# Tuning a minibinder against a polyketide cyclase/dehydrase

Our target is a polyketide cyclase/dehydrase from Actinomycetota.

Target sequence: MSKLAKVHVTHQFTSDPATVFAALSEHENLASIFPARITRVRNGHDSRNGAGSVRRLKIGPLPAFEETVMTAEEPALIEYRITKGSPLKSHRGVQRLTPTADGGTQLDYTIEFAAPVPGLAKVVALALTQSITSGLPKLAP

Starting binder: DEEVERAIEFLRGLLKAVIERAVDNGLDVTLEFNVEGAEDPDDKRVLEFLRDFIKDYTKAYREYRRRLNQ

Predicted complex (target, then binder):
């Protein structure tokens, strides 16, 4: 039986929500968060980085996979999914941005997925948490 | 079976990449999880293997980087 796993990382930036949203939206910037080479496959339906835009991720010798932005509501929300490749099932990533009183931004970043082995799902979640926690400070001040 | 094998290979590659990035950046590797809480013996065995792999690979990669810097 597949087991669902959930990653939830929070981070507070001093940068305003529009600045953080732009940084997260630029697909290649995510290489500072994940240990992957990231390239653009396709622009979005109405904007370069918005809904429908696709990025390709290559982690070392592993087969590449693609993620598609499903929703982009500037400056508050980005939702994306794995749409090609990867053995992870039911994958969904959500980046929610909330302004702080001092003009900064709080990010709530969640990733949900299933894997064919319960222990695998748990360790994937820990690896993602390590990468995201370490990389978010590098995305913006 | 084939799906599981691909998933395990994916995880090994992901763990190597995460560990290498952390070590290259001078960061701690904080991949910790509770093996004793596993309900299924097969899950426990997988978690024990992964814990040992993380420990061993982190040590080996740190040594590799140290030798390159000499």
């Amino acid at each position: 039986m597949s087991k669902l796993a959930k990653v939830h990382v929070t981070h507070q930036f001093t940068s305003d929500p529009a600045t953080v949203f732009a940084a997260l939206s630029e697909h290649e910037n995510l290489a500072s968060i994940f240990p992957a080479r990231i390239t653009r496959v396709r622009n979005g339906h109405d904007s370069r980085n918005g809904a429908g835009s696709v990025r390709r991720l290559k982690i070392g010798p592993l087969p590449a996979f693609e993620e598609t932005v499903m929703t982009a509501e500037e400056p508050a929300l980005i939702e994306y999914r794995i749409t090609k490749g990867s053995p992870l099932k039911s994958h969904r990533g959500v980046q929610r941005l909330t302004p702080t009183a001092d003009g900064g931004t709080q990010l709530d970043y969640t990733i949900e997925f299933a894997a064919p082995v319960p222990g695998l799902a748990k360790v994937v979640a820990l690896a993602l948490t390590q990468s995201i926690t370490s990389g978010l400070p590098k995305l913006a001040p | 079976d084939e799906e599981v094998e691909r998933a395990i290979e994916f995880l090994r590659g992901l763990l190597k990449a995460v560990i290498e990035r952390a070590v290259d950046n001078g960061l701690d590797v904080t991949l910790e999880f509770n093996v004793e809480g596993a309900e299924d013996p097969d899950d426990k065995r997988v978690l024990e293997f992964l814990r040992d792999f993380i420990k061993d690979y982190t040590k080996a990669y740190r040594e590799y980087r140290r030798r390159l810097n000499q």

Every structure and binding effect we discuss is a computer prediction, not a measurement.

## 1. V29S and F33M

If we give our first template, the starting binder, V29S and F33M, it is predicted to bind far less strongly. In the binder's loop, F33 rests against target V123 and L126, while V29 grazes target Q130. The mutant cannot be placed reliably, so we have no new contacts to explain the loss. We keep the template.

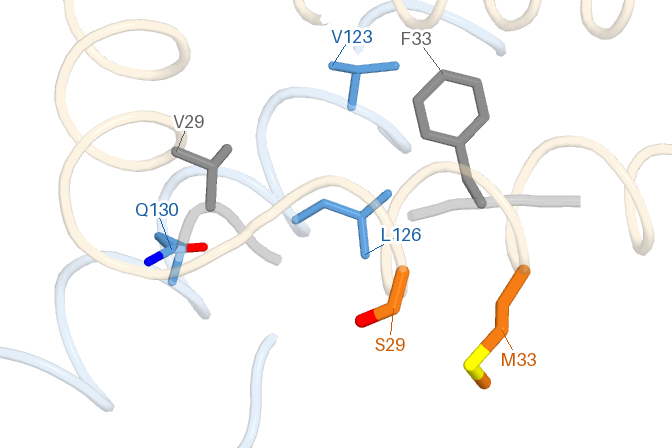
V29S and F33M laid onto the template's pose, with old side chains gray, new ones orange, and target V123, L126 and Q130 blue. Throughout, dashed lines are the polar contacts of just the one model drawn; only those that persist from model to model count as bonds in the text.

## 2. F10Y and L31M

F10Y with L31M is predicted to be strongly affinity-enhancing. On helix 1, Y10 keeps phenylalanine's contacts with target L62 and P87 but loses L88. In the loop, M31 meets target L126, A127 and Q130, just as leucine does. Other contacts appear, including a backbone hydrogen bond from binder N34 to target K122, so perhaps the loop settles better. This mutant becomes the template.

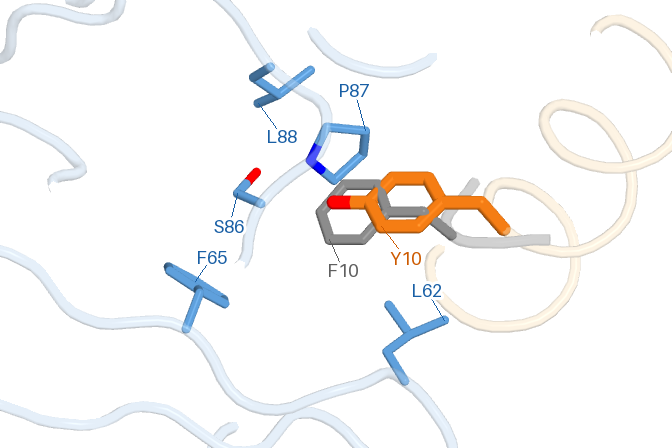
F10Y beside target L62, P87 and L88.

## 3. L11V and M31L

In this model, L11V and M31L appear to leave the binder worse at binding. Both positions keep their partners, with V11 still against target L120 and V123, but binder N34 loses its hydrogen bond. That bond arrives and departs with M31, hinting that flexible methionine helps seat the loop. Neither change is kept.

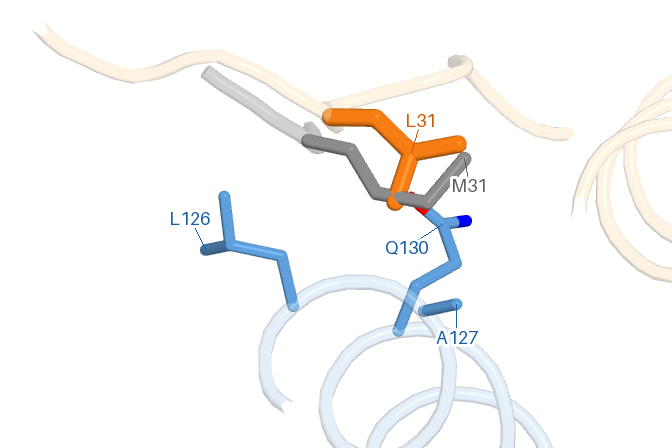
M31L beside target L126, A127 and Q130.

## 4. L11F and V46M

Following L11F and V46M, predicted binding is sharply reduced. F11 keeps target L120 and trades V123 for V124. On helix 2, binder positions 46 and 47 both lose their hold on target L120. The larger side chains may crowd this patch, though we cannot say which matters more. The template stands.

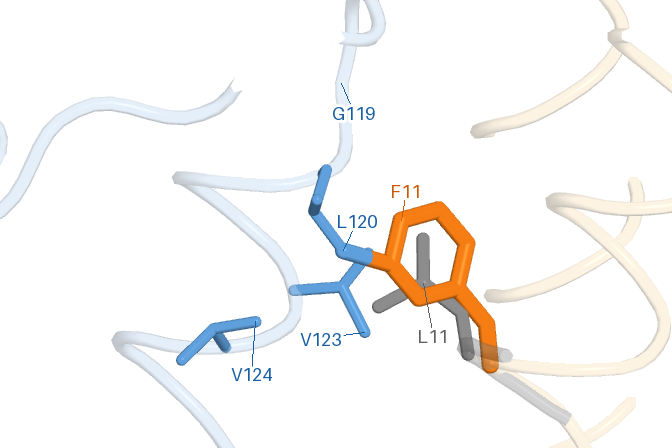
L11F among target L120, V123 and V124.

## 5. E3N and Y10F

Make the changes E3N and Y10F, and we expect much weaker binding. Position 3 loosens its contact with target V117, and binder L47 loses target K122. F10 still meets target L62 and P87, so if tyrosine's hydroxyl matters, these contacts don't tell us why. We drop both changes.

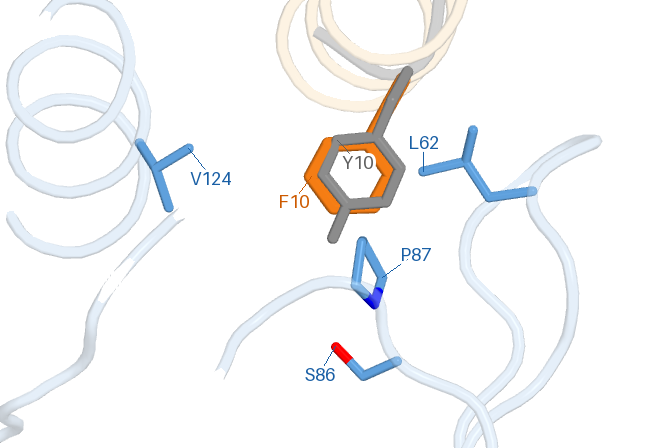
Y10F near target L62, S86 and P87.

## 6. L14Y and L47F

The L14Y, L47F mutant is computed to have lower affinity. Binder L14 nestles among target I59, V124 and A127, and tyrosine gives up V124. Position 47 shifts from target L120 and K122 to G119 and V123, while binder N34 loses its hydrogen bond. Rigid rings may fit less comfortably here, and the template keeps both leucines.

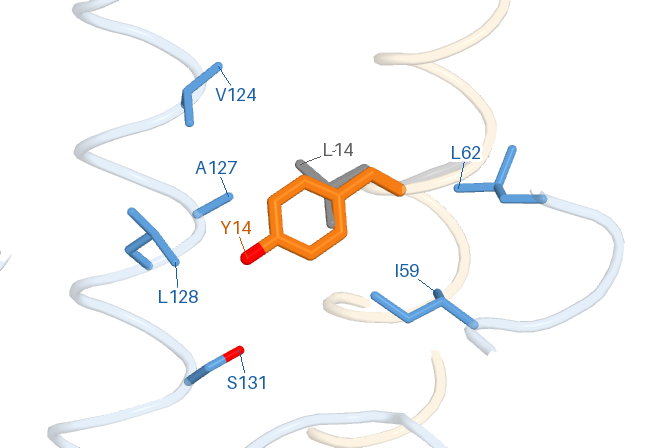
L14Y among target I59, V124 and A127.

## 7. F33P and D43E

As modelled, F33P and D43E leave the binder better at binding. On helix 2, D43 only skims the target. Glutamate, one carbon longer, reaches target P118, hydrogen-bonds to the G119 backbone and forms a salt bridge with K122. Meanwhile, P33 keeps target L126 but releases V123, and binder N34 loses its bond. The extra reach is a tempting explanation, but proline may contribute too. This is our new template.

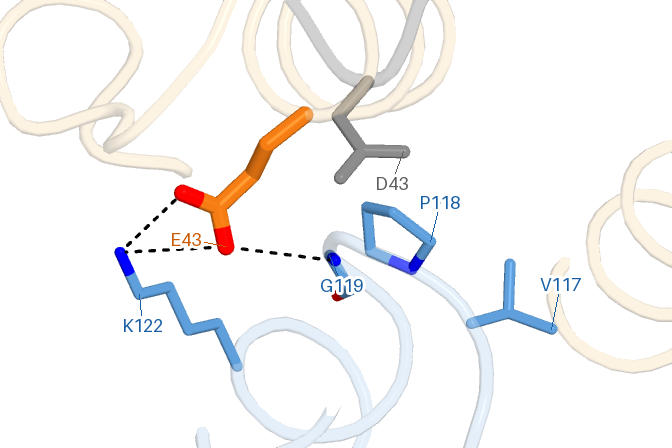
D43E beside target P118, G119 and K122.

## 8. V29H and M31Y

After V29H and M31Y, computed binding falls steeply. H29 gains a hydrogen bond to target Q130, and Y31 keeps methionine's partners. But notice the neighbours: binder D28 and T30 both lose their backbone bonds to Q130. One new bond apparently does not make up for a disturbed loop, and we keep the template.

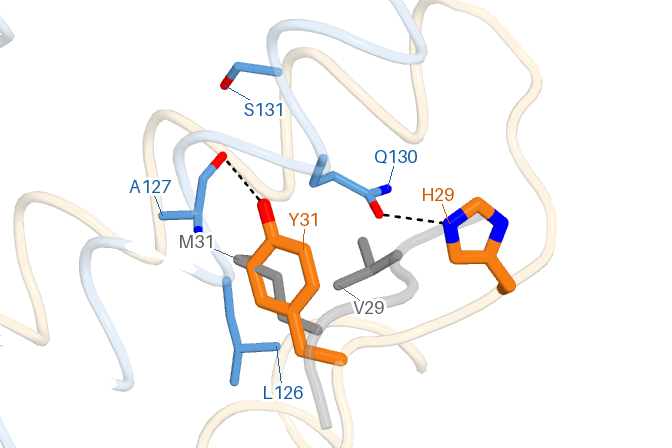
V29H and M31Y around target L126, A127 and Q130.

## 9. L11W and V18T

With L11W and V18T, the binder is predicted to hold the target less strongly. W11 retains target L120 and reaches L88 and V124 in place of V123, while T18 adds target A127. Yet binder Y10 loses target L120, and M31 loses target Q130. The bulky indole may displace its neighbours, or polar threonine may suit its spot poorly. Neither change carries forward.

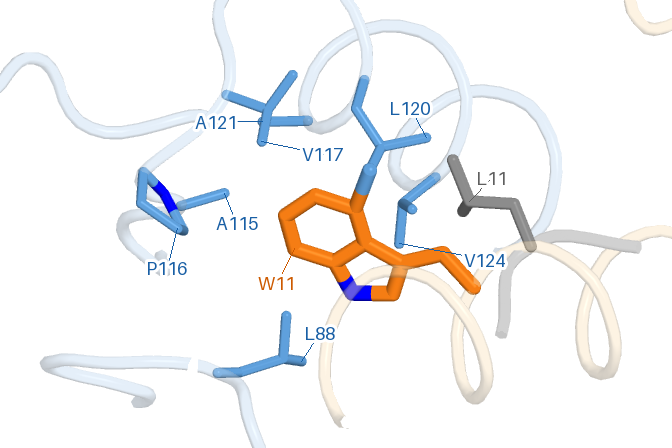
L11W among target L88, L120 and V124.

## 10. L15R and L27H

L15R with L27H is predicted to be severely affinity-reducing. In the template, L15 lies against target V123, and L27 brushes target S134. No dependable arrangement emerges for the mutant, so we can only suspect that putting a charge against valine is costly. The template stays.

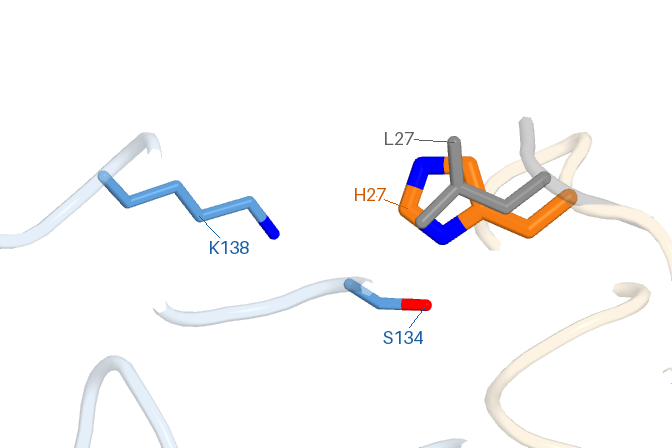
L27H near target S134 and K138.

## 11. L11A and D28P

In this model, L11A and D28P leave binding about where it was. A11 keeps target L120 but loses V123, and P28 preserves the backbone bond to target Q130. Contacts along helix 1 shift, with binder E3 gaining a salt bridge to target K89, which may compensate. So a small residue can be tolerated at 11, though the template is unchanged.

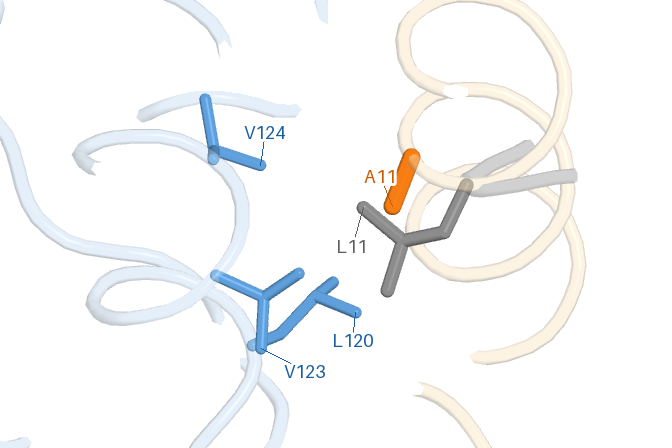
L11A facing target L120, V123 and V124.

## 12. L11R and M31Q

Following L11R and M31Q, predicted binding is greatly reduced. The binder adopts a different pose, where R11 hardly reaches target V123 and Q31 has no lasting partner. Both positions normally cover largely nonpolar surface, which probably offers little reward for stripping water from polar groups. We discard this mutant.

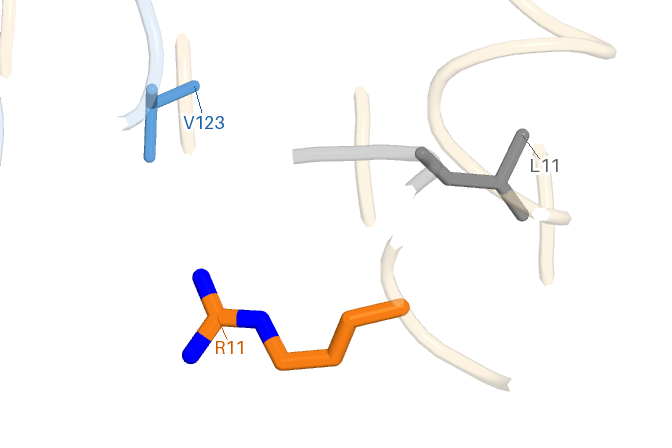
L11R near target V123, with the template laid onto the new pose.

## 13. A7G and R21L

If we introduce A7G and R21L, we expect weaker binding. Binder R21 hydrogen-bonds to the backbone of target A31 and F34; leucine cannot, and keeps only the contact with P35. G7 loses alanine's contact with target V117 and may also loosen helix 1. Either could explain the decline, and we keep neither.

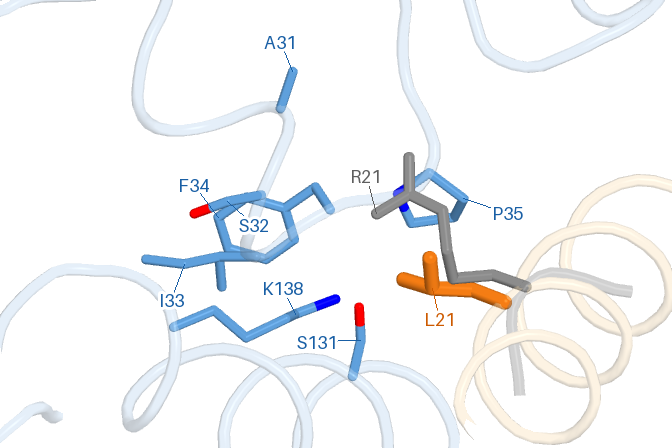
R21L beside target A31, F34 and P35.

## 14. P33F and E39Y

The P33F, E39Y mutant has far lower computed affinity. Position 33 touches target L126 either way. Binder E39, however, makes a salt bridge from the loop to target K3, whereas tyrosine finds no consistent contact. Binder E43 also sits less snugly against target K122. Poorer charge pairing is a plausible cause, and the template stands.

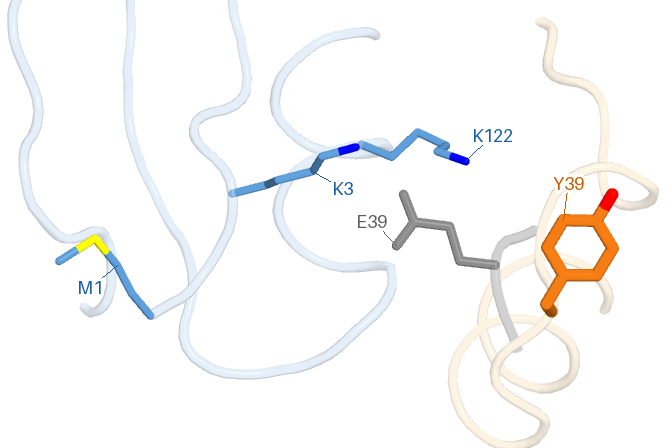
E39Y near target M1, K3 and K122.

## 15. E3K and L47A

As modelled, E3K and L47A make a poorer binder. Lysine has only a glancing contact with target V117, and A47 loses leucine's light touch on target G119 and V123. Those small losses explain little; the charge reversal, or leucine's support of the binder's own fold, may matter. Both changes are dropped.

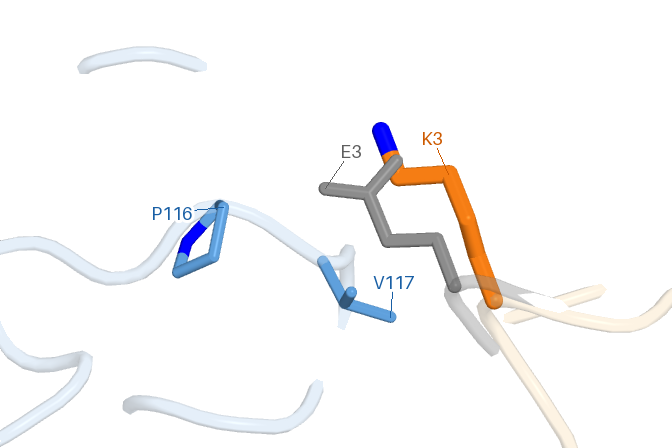
E3K beside target P116 and V117.

## 16. E3A and D28P

After E3A and D28P, predicted binding is essentially unaltered. Alanine also slackens the contact with target V117, suggesting that this contact alone does not explain mutants 5 and 15. P28 again keeps the backbone bond to target Q130, presumably through its carbonyl. We stay with the template.

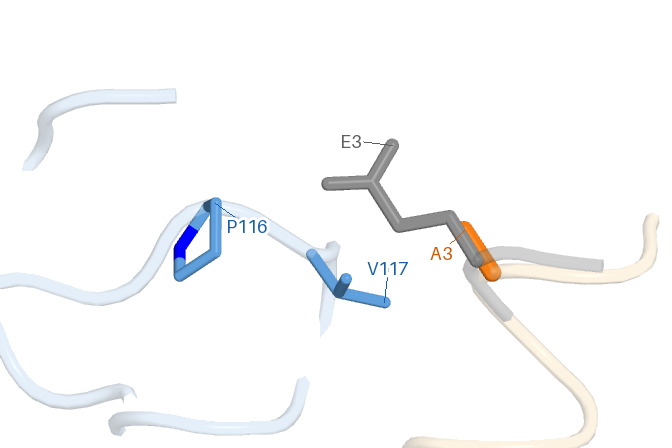
E3A beside target P116 and V117.

## 17. V4I and T30N

Given V4I and T30N, the binder is predicted to bind about as strongly. Position 4 remains on the fringe of target V117. N30 loses threonine's side-chain hydrogen bond to target Q130 but keeps the backbone one, which may be the more important. The template is retained.

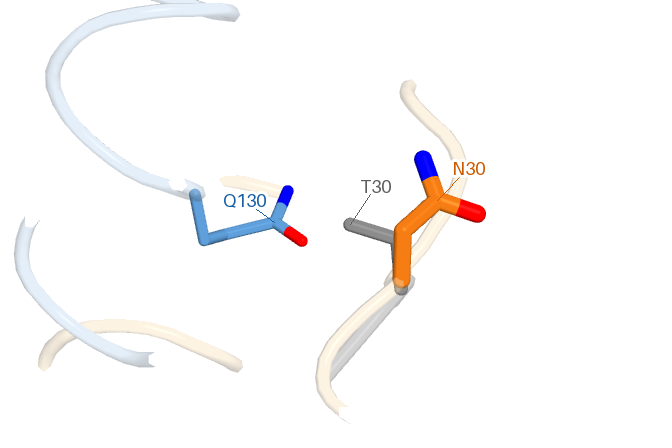
T30N beside target Q130.

## What the target wants

Our best design is mutant 7, carrying F10Y, L31M, F33P and D43E. It is predicted to bind far better than the start, with a confidently modelled interface.

Final sequence: DEEVERAIEYLRGLLKAVIERAVDNGLDVTMEPNVEGAEDPDEKRVLEFLRDFIKDYTKAYREYRRRLNQ

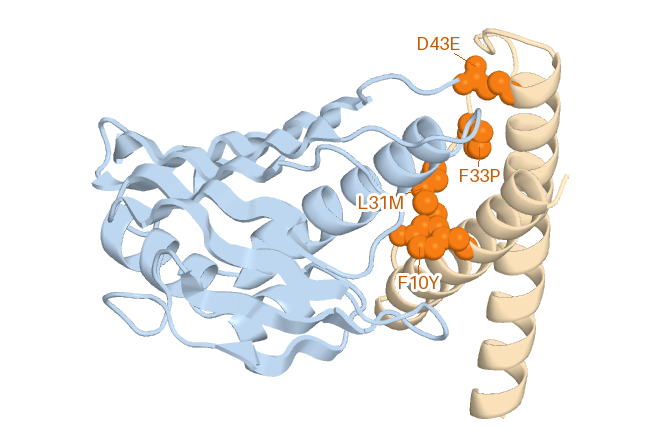
The whole final complex, with the target pale blue, the binder pale orange and side chains changed from the start as orange spheres.

So what do the predictions favor? First, a largely nonpolar face on the binder's helix 1: Y10 against target L62, P87 and L120, and leucines at 11, 14 and 15 along target L120 to A127. Position 11 can tolerate alanine, while mutants with aromatic or charged residues there fare worse.

Second, they favor a loop whose backbone at 28 and 30 bonds to target Q130, with some freedom in those side chains, and with M31 and P33 over target L126.

Third, they favor long, charged side chains around that core: binder R21 for the backbone of target A31 and F34, E39 for target K3, and E43 for target G119 and K122.

Since the changes come in pairs, each single-position preference is an inference. Taken together, the predictions advise against crowding the core, putting charges into it, or giving up the hydrogen bonds and salt bridges that R21, E39 and the loop backbone supply.